Computed effects of sequence changes in an antibody Fv against a Vibrio ANR family regulator

The starting design was an antibody Fv modeled against a largely helical patch of an ANR family transcriptional regulator from Vibrio.

Target sequence: MKTQYLEIAKQASACEQKNHWEQASKLWMQAIELGLGRDKDWAIVRFEFCCKRLGVRPLAFLNAEKQWLKLLSK

Starting design: VH: QVQLVQSGAEVKKPGSSVKVSCKASGYTFRRGDIEWVRQAPGQGLEWMGIIDLRLGFTDYNQRFKGRVTITADESTSTAYMELSSLRSEDTAVYYCARDNFFFGYGLDLWGQGTLVTVSS VL: DIVMTQTPLSLSVTPGQPASISCRSSQSLENILGINQLHWYLQKPGQSPQLLIYEVSNRFSGVPDRFSGSGSGTDFTLKISRVEAEDVGVYYCMQTLPFQDTFGQGTKLEIK

The predicted pose of the binder on its target:
């Protein structure tokens, strides 16, 4: 969990530095699911920041991705 | 109860500044943004700016750029809006509102408003 | 700058009759998710504004189902299927694309 979290968070941060906001936000979504305590809180903050840069509401983005993932699993 | 309570009405002279406070209670202050909106007498709503404590930024309506400063004190759960170089056209009711950003509900909680009157 | 234009600016309605308010934006309000960033507020007389509809068509908690929203791109509509006395006030549309929110001019709803 901690190692997987750090790997995803590192990739997400790299995407932020390149202004790849959509990819960064999706990586932060994965990090939210892996994180515990402070790590989860941080991933949420970064996800929300990416959403601000994209002009999307965080809950709407999370719901859209959940529906997309359900369709792919069929 | 969940609420935003603003400071009382003010009468100001042209050229001075005003600082309106907005105290949050009944919810975790850090989890929501505070936005400021004003309404001149008989007029519509005008967005002034936002402070986001979780994300660490502020943003302002370009119309007010240079005259508006929005700050917050997390220890007292209070946001502030300061408007400088006041003019008579700044006479308005000033609202603070919570943006429930994570859930995408928009401005779901509003303060009661603060009348600022600018006159000689 | 995204300009929001509401029509009509004033509306007088007999109780029980429908009402319709239009909001037009100077550019598309669609974000990367295909969701239009358009919201509706009601300001009742002597009160602060209150949220009615978020993201075009979603009713906020406690908002009666006689309120509905529709539209996409640059054209949006708020409908009240049967106007009641408590619906009196000024209705605003608001857009929230980055980085500056803007309101329409407002539509005053009165009872005839």
């Amino acid at each position: 969990m901690k190692t997987q979290y750090l790997e995803i968070a590192k990739q997400a941060s790299a995407c932020e530095q390149k202004n790849h906001w959509e990819q960064a936000s999706k990586l932060w979504m994965q990090a939210i699911e892996l994180g515990l305590g402070r790590d989860k809180d941080w991933a949420i903050v970064r996800f929300e920041f990416c959403c601000k840069r994209l002009g999307v509401r965080p809950l709407a983005f999370l719901n859209a991705e959940k529906q997309w993932l359900k369709l792919l699993s069929k | 109860q969940v609420q935003l309570v603003q400071s009382g009405a003010e009468v100001k002279k042209p050229g001075s500044s005003v600082k309106v406070s907005c105290k949050a209670s009944g919810y975790t202050f850090r989890r929501g943004d505070i936005e400021w909106v004003r309404q001149a007498p008989g007029q519509g709503l005008e967005w002034m700016g936002i402070i986001d404590l979780r994300l660490g930024f502020t943003d302002y309506n370009q119309r007010f750029k240079g005259r508006v400063t929005i700050t917050a004190d997390e220890s007292t759960s209070t946001a502030y809006m300061e408007l400088s170089s006041l003019r008579s056209e700044d006479t308005a009711v000033y609202y603070c509102a919570r943006d429930n950003f994570f859930f995408g509900y928009g401005l779901d909680l509003w303060g009661q408003g603060t009348l600022v009157t600018v006159s000689s | 700058d995204i300009v929001m234009t509401q029509t009509p600016l004033s509306l007088s309605v007999t109780p029980g009759q429908p009402a319709s308010i239009s909001c037009r934006s100077s550019q598309s309000l669609e974000n990367i998710l295909g969701i239009n960033q358009l919201h509706w507020y009601l300001q009742k007389p002597g009160q602060s504004p209150q949220l009615l509809i978020y993201e075009v068509s979603n009713r906020f908690s406690g908002v009666p189902d006689r309120f509905s929203g529709s539209g996409s791109g640059t054209d949006f509509t708020l409908k009240i299927s049967r106007v009641e006395a408590e619906d009196v006030g000024v209705y605003y549309c608001m857009q929230t694309l980055p980085f500056q929110d803007t309101f329409g001019q407002g539509t005053k709803l009165e009872i005839k």

All structures and effects on binding were computed, and none was tested in the laboratory. Residues are numbered sequentially along each chain, not by an antibody scheme.

VH supplied the salt bridges, pairing its Asp33, Arg54 and Asp99 with target Lys52, Glu48 and Arg57, respectively. VH Leu55 and Phe57 rested on the helix bearing target Lys52, while VH Phe101, Phe102 and Phe103 in CDR-H3 reached from that helix to target Leu59. VL Asn31 hydrogen-bonded to the backbone of target Gly55, and VL Ile32 and Leu33 covered the surface around target Val56. VL Pro98 and Phe99 lay against target Gly55 and Arg53, respectively. Each mutant was made from, and compared with, the best design so far, called the working design.

1. VH Asp33Gln, Phe103Ile and Gly104Trp with VL Phe99Tyr gave about the same predicted affinity. At VH 33, the salt bridge to target Lys52 became a hydrogen bond. VH Ile103 gave up the packing on target Leu59, and VH Trp104 only grazed target Arg57. VL Tyr99 added a hydrogen bond to target Arg53, which may have offset the losses. The starting design was retained.

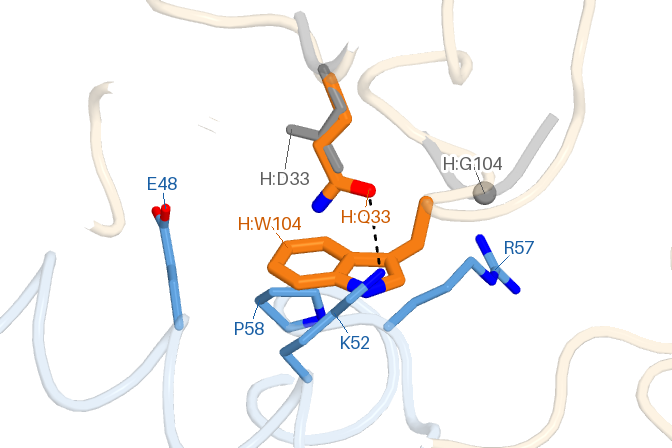
VH Gly104Trp and Asp33Gln, with old side chains in gray, new ones in orange, and target Glu48, Lys52, Arg57 and Pro58 in blue. The close-ups each come from a single predicted structure, whose polar contacts are dashed; some don't hold up in repeat predictions, and the text doesn't count them.

2. VH Phe101Tyr was predicted to be inconsequential and was not kept. Like phenylalanine, tyrosine lay against target Lys52 and Pro58, although it contacted Glu48 in place of Cys51. The added hydroxyl apparently found no useful partner.

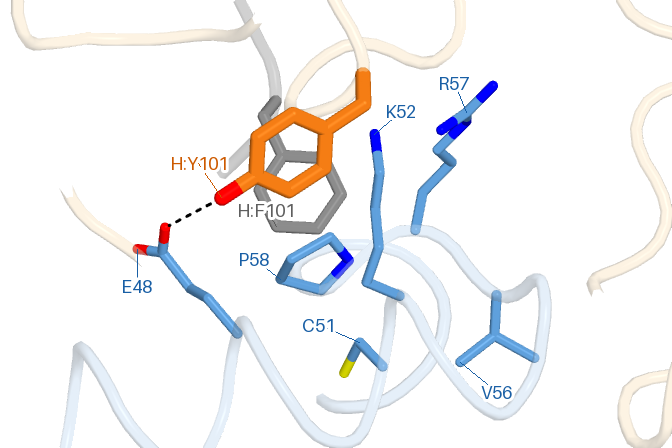
VH Phe101Tyr beside target Glu48, Cys51, Lys52 and Pro58.

3. With VH Phe103Leu, predicted binding went up. Phenylalanine had packed against target Leu59, whereas leucine merely brushed target Arg57, so the local contacts did not explain the gain. Elsewhere, VH Asp59 formed a salt bridge with target Arg53, suggesting that the smaller side chain let the Fv settle differently. This mutant became the working design.

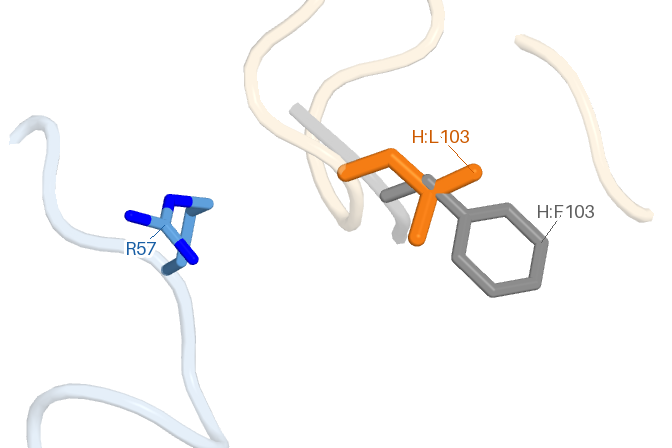
VH Phe103Leu beside target Arg57.

4. Relative to the working design, VH Gly106Ala made the modeled interaction much weaker. The glycine had no stable contact with the target, yet the mutant could not be placed reliably and was discarded. CDR-H3 may need a backbone conformation or a tight fit here that leaves no room for a methyl group.

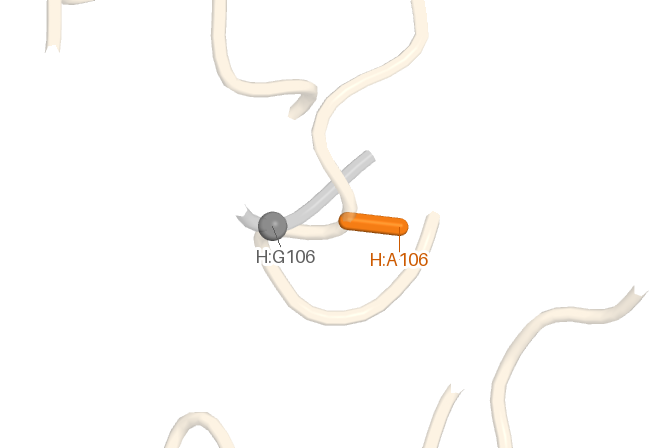
VH Gly106Ala, with no target residue near enough to be shown.

5. The computed affinity of the mutant carrying VH Gly56Asp, Phe57Tyr and Phe101Gly with VL Pro98Gln sank far below that of the working design. No dependable binding mode emerged, and the mutant was dropped. VH Phe101 had covered target Cys51, Lys52 and the adjoining loop, VH Phe57 had met target Phe49 and Lys52, and VL Pro98 had lain along target Arg53 to Gly55. Lost packing or altered loop shapes were plausible causes, but no single change could be blamed.

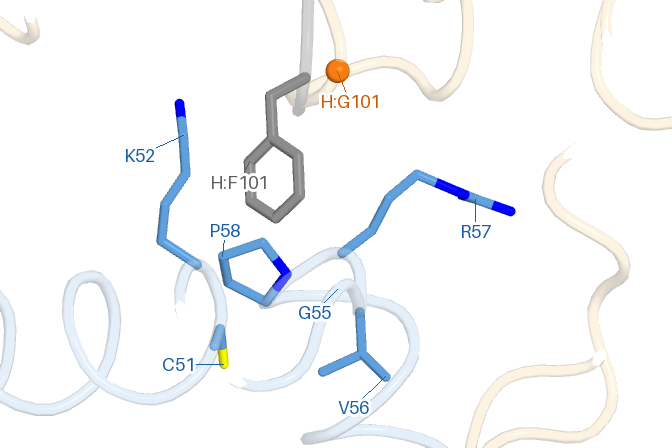
VH Phe101Gly with target Cys51, Lys52 and Gly55 to Pro58.

6. Modeling suggested that VH Arg54Leu, Asp59Asn and Phe101Leu with VL Asn31Ser left affinity far lower than before. The mutant had no convincing placement and was set aside. It lacked the charges that had paired VH Arg54 with target Glu48 and VH Asp59 with target Arg53. It also lacked the ring at VH 101 and the VL asparagine that had bonded to target Gly55, so several losses may have added up.

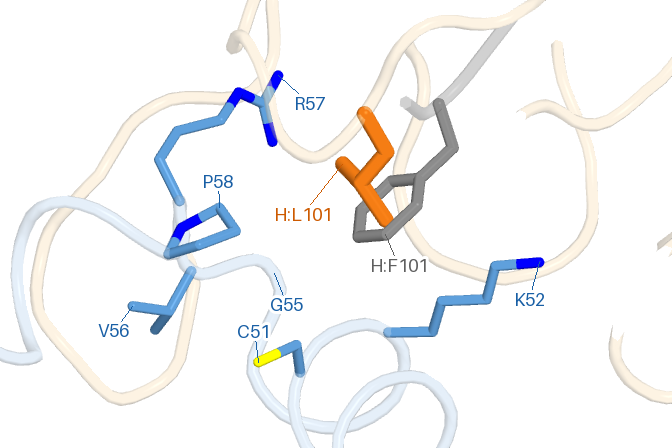
VH Phe101Leu with target Cys51, Lys52 and Gly55 to Pro58.

7. VH Phe101Asp yielded parity in predicted affinity, and the working design stood. The ring's broad packing gave way to a salt bridge with target Lys52, but the new carboxylate also lay near target Glu48. The attraction may have roughly balanced this repulsion and the lost packing.

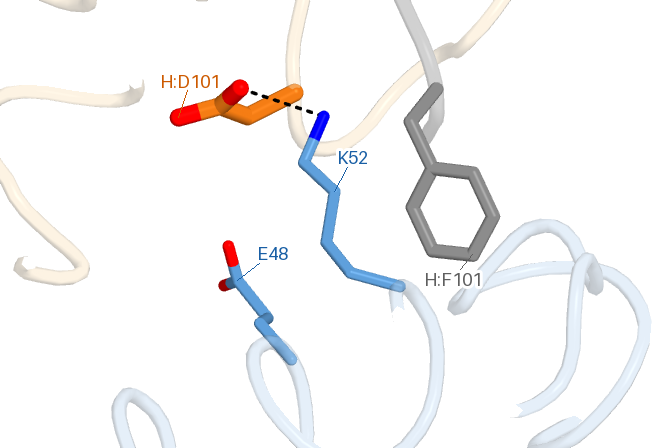
VH Phe101Asp beside target Glu48 and Lys52.

8. VH Leu55Ile was computed to be neutral and was not adopted. Isoleucine kept the contacts with target Glu48, Phe49 and Lys52, consistent with its similar size and hydrophobicity. Among the shifts elsewhere, target Arg57 paired with VH Asp99 instead of VL Glu55, and VH Asp59 lost its bridge to target Arg53.

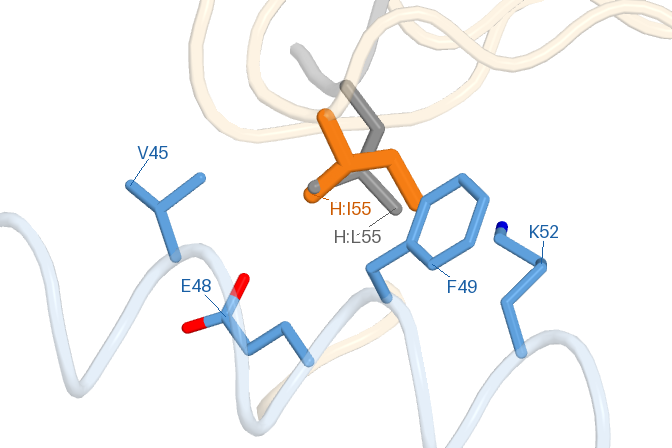
VH Leu55Ile with target Val45, Glu48, Phe49 and Lys52.

9. When VH Leu53Pro and Phe101Asp were combined with VL Pro98Tyr and Asp101Tyr, predicted binding rose sharply. VH Asp101 again bridged to target Lys52, now without the close approach to target Glu48. VH Pro53 made no lasting contact, VL Tyr98 lost the proline's packing on target Arg53 to Gly55, and VL Tyr101 only skimmed target Lys52. Elsewhere, VH Phe57 gained contact with target Arg53 and VL Phe99 with target Lys52, while VH Asp99 replaced VL Glu55 as the partner of target Arg57. Because VH Phe101Asp alone had been neutral, the gain seemed to require at least one other change, perhaps through reshaped loops. All four were carried into the new working design.

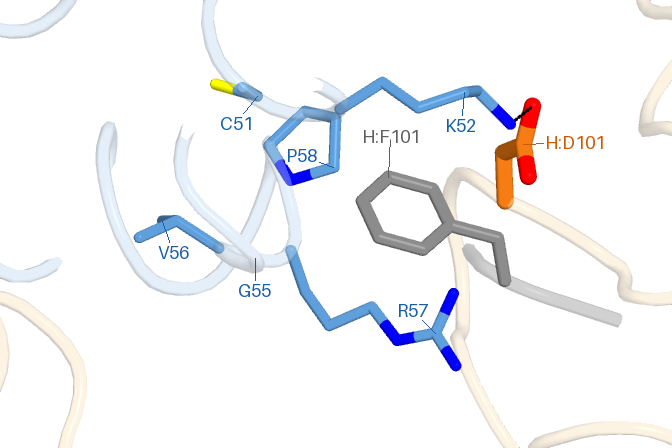
VH Phe101Asp with target Cys51, Lys52 and Gly55 to Pro58.

10. Against the new working design, VL Thr96Ser made the modeled interaction neither stronger nor weaker, and it was not kept. Both residues had only glancing contact with target Gly55, so the methyl group probably mattered little. VL Glu55 regained its bridge to target Arg57, while VH Phe102 lost its packing on target Pro58.

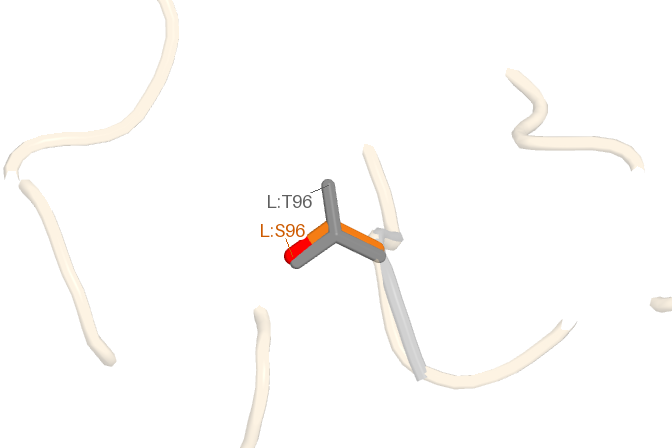
VL Thr96Ser, with no target residue near enough to be shown.

11. The expected affinity of the VH Leu55Phe mutant fell far below that of the working design. Leucine had fitted against target Val45, Glu48 and Phe49. Phenylalanine lost the Glu48 contact, and VH Asp52 no longer packed against target Lys52. Given the earlier tolerance of isoleucine, the ring was probably too bulky or rigid for this helix face. Leucine was retained.

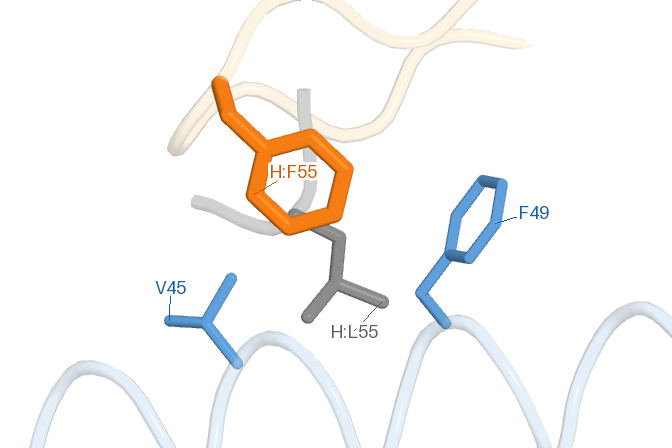
VH Leu55Phe beside target Val45 and Phe49.

12. The model indicated that VH Asp52Arg left affinity much lower than before. The aspartate had formed a salt bridge with target Lys52, as had VH Asp33 and Asp101. A long, positive side chain in this acidic cluster would be expected to crowd and repel the lysine, although the mutant's pose was too uncertain to confirm this. The change was rejected.

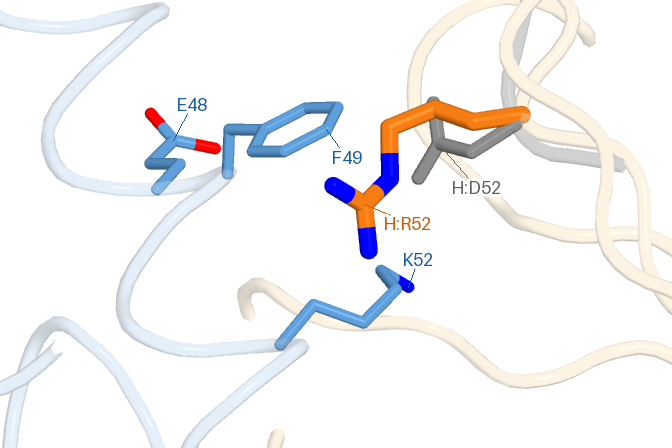
VH Asp52Arg with target Glu48, Phe49 and Lys52.

13. VH Gly104Asn produced no clear shift in predicted affinity and was not carried forward. Asparagine packed against target Arg57, which glycine had scarcely reached, but VH Phe102 lost contact with target Pro58. The two effects may have canceled.

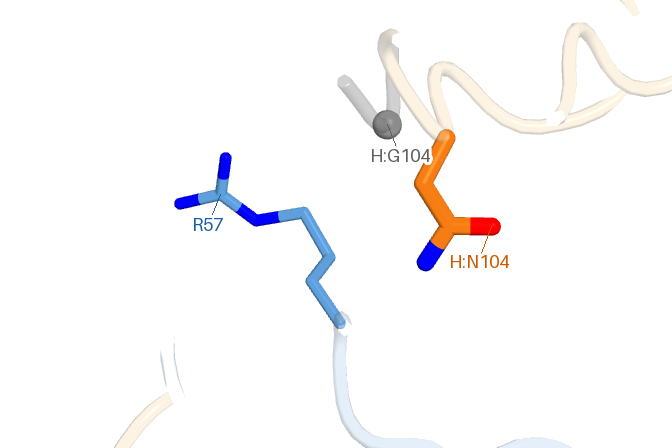
VH Gly104Asn beside target Arg57.

14. VH Asn100Gly and Tyr105Lys with VL Leu33Asn and Leu97His were predicted to be strongly detrimental and were discarded. VL Leu33 had covered the nonpolar target residues Val56, Ala60 and Phe61, whereas the polar asparagine only brushed Val56. The salt bridges from VH Asp99 to target Arg57 and from VH Asp101 to target Lys52 also disappeared. New packing, including VH Lys105 on target Arg57, apparently did not compensate, though the four changes could not be separated.

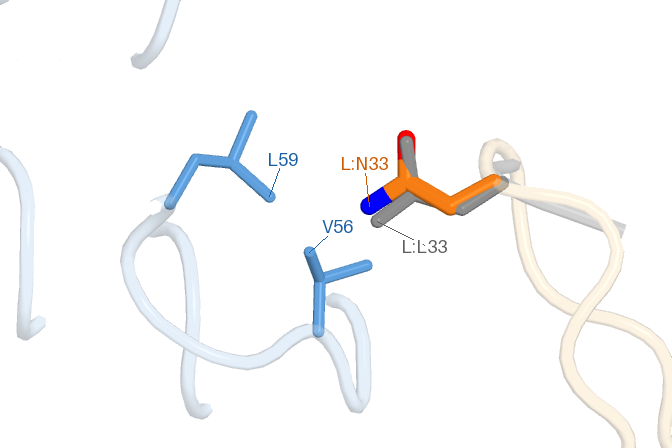
VL Leu33Asn with target Val56 and Leu59.

15. With VH Ile50Gln, Arg54Phe and Asp99Gln plus VL Leu33Gln, predicted binding dropped steeply. No credible complex was obtained, and the working design stayed. The changes removed the VH salt-bridge partners of target Glu48 and Arg57 and again made VL 33 polar, opposite target Val56, Ala60 and Phe61. Any of these could have contributed.

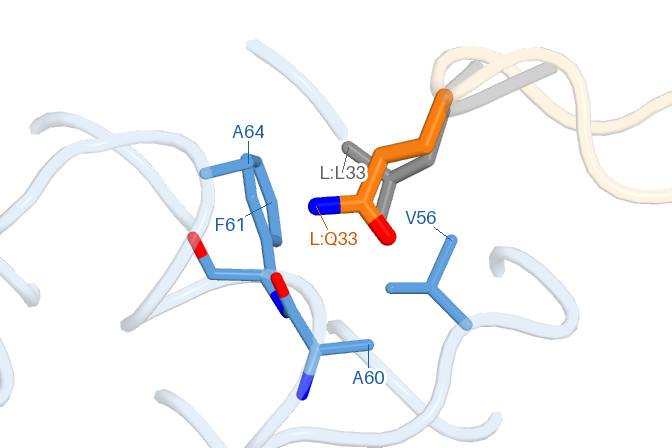
VL Leu33Gln with target Val56, Ala60, Phe61 and Ala64.

16. Compared with the working design, VH Leu55Trp, Thr58Glu, Asp101Tyr and Leu103Met made the computed interaction far weaker. The mutant could not be positioned with confidence and was dropped. Tryptophan at VH 55 may have repeated the poor fit of phenylalanine, and tyrosine at VH 101 could not keep the salt bridge to target Lys52. Neither effect was isolated.

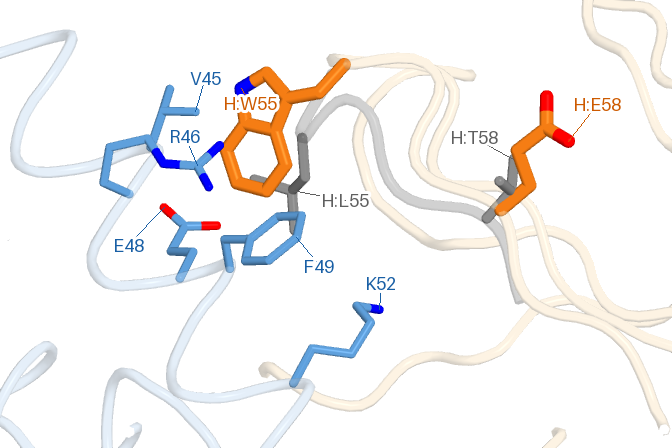
VH Leu55Trp and Thr58Glu with target Val45, Arg46, Glu48, Phe49 and Lys52.

17. The predicted affinity of the VH Leu55Ile, Phe102His, Gly104Tyr and Tyr105Arg mutant fell below that of the working design, which was retained. VH His102 lost the packing on target Glu48, Pro58 and Leu59, VH Ile55 lost target Phe49, and VH Asp101 no longer bridged to target Lys52. VH Arg105 also brought a positive charge near target Arg57. Together these seemed to outweigh the new hydrogen bond from VH Tyr104 to target Arg57 and its packing there and on Pro58.

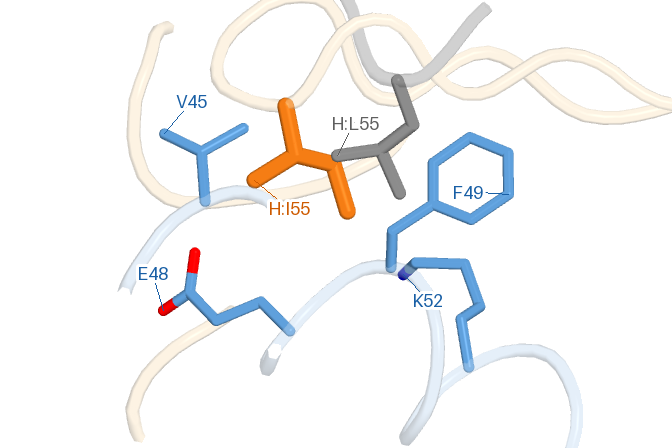
VH Leu55Ile with target Val45, Glu48, Phe49 and Lys52.

18. Modeling suggested that VH Gly56Arg, Asp99Ser and Phe102Gln with VL Glu30Val left affinity about where it was, and they were not kept. The ring's packing at VH 102 was lost, as were the salt bridges from VH Asp99 to target Arg57 and from VH Asp52 to target Lys52. VH Leu55 exchanged target Glu48 for Trp42, and VH Asp101 gained target Pro58 but neared the like charge of Glu48. The contacts did not readily explain why so many losses were tolerated.

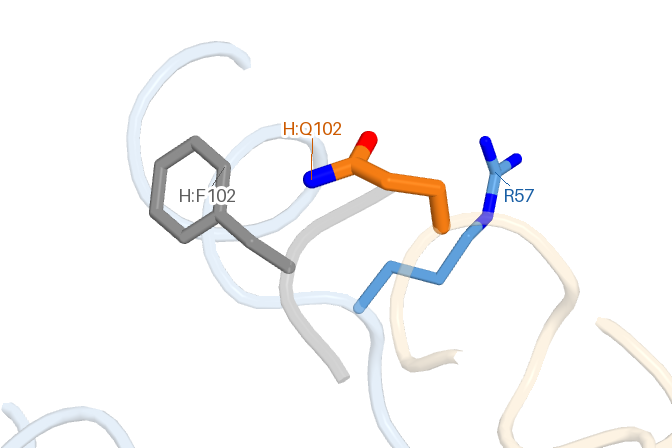
VH Phe102Gln beside target Arg57.

The best design was mutant 9, which differed from the start by VH Leu53Pro, Phe101Asp and Phe103Leu and by VL Pro98Tyr and Asp101Tyr. Its predicted binding was far better than that of the starting design, and its interface was modeled with moderate confidence.

Final design: VH: QVQLVQSGAEVKKPGSSVKVSCKASGYTFRRGDIEWVRQAPGQGLEWMGIIDPRLGFTDYNQRFKGRVTITADESTSTAYMELSSLRSEDTAVYYCARDNDFLGYGLDLWGQGTLVTVSS VL: DIVMTQTPLSLSVTPGQPASISCRSSQSLENILGINQLHWYLQKPGQSPQLLIYEVSNRFSGVPDRFSGSGSGTDFTLKISRVEAEDVGVYYCMQTLYFQYTFGQGTKLEIK

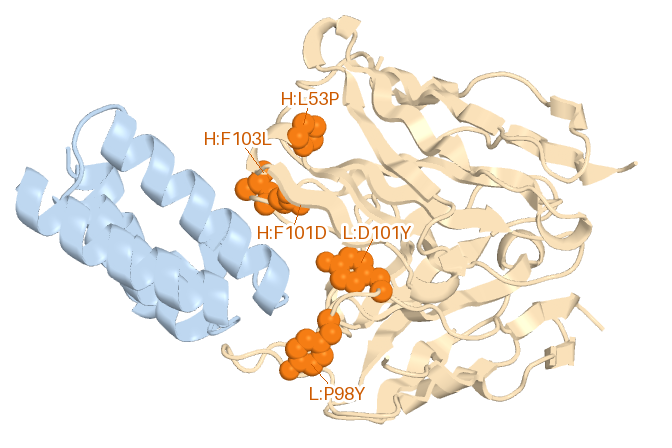
The final complex, with the target in pale blue, the Fv in pale orange and side chains that differ from the start as orange spheres.

Overall, the predictions favored a binder that surrounded target Lys52 with acidic side chains at VH 33, 52 and 101, flanked by VH Arg54 opposite target Glu48 and VH Asp59 opposite target Arg53. They favored a medium aliphatic residue at VH 55 against target Val45 and Phe49, leucine over phenylalanine at VH 103, and glycine at VH 106. The best model also kept aromatic rings at VH 57 and VL 99 against target Lys52, the hydrogen bond from VL Asn31 to target Gly55, and hydrophobic residues at VL 32 and 33 over target Val56 and Phe61, although these were not tested singly. VH Asp99 and Phe102 appeared replaceable in one combination. The clearest things to avoid were arginine at VH 52, an aromatic ring at VH 55 and even a small side chain at VH 106. Polar residues at VL 33 and loss of the charge at VH 54 were also disfavored, but only on the evidence of combined changes.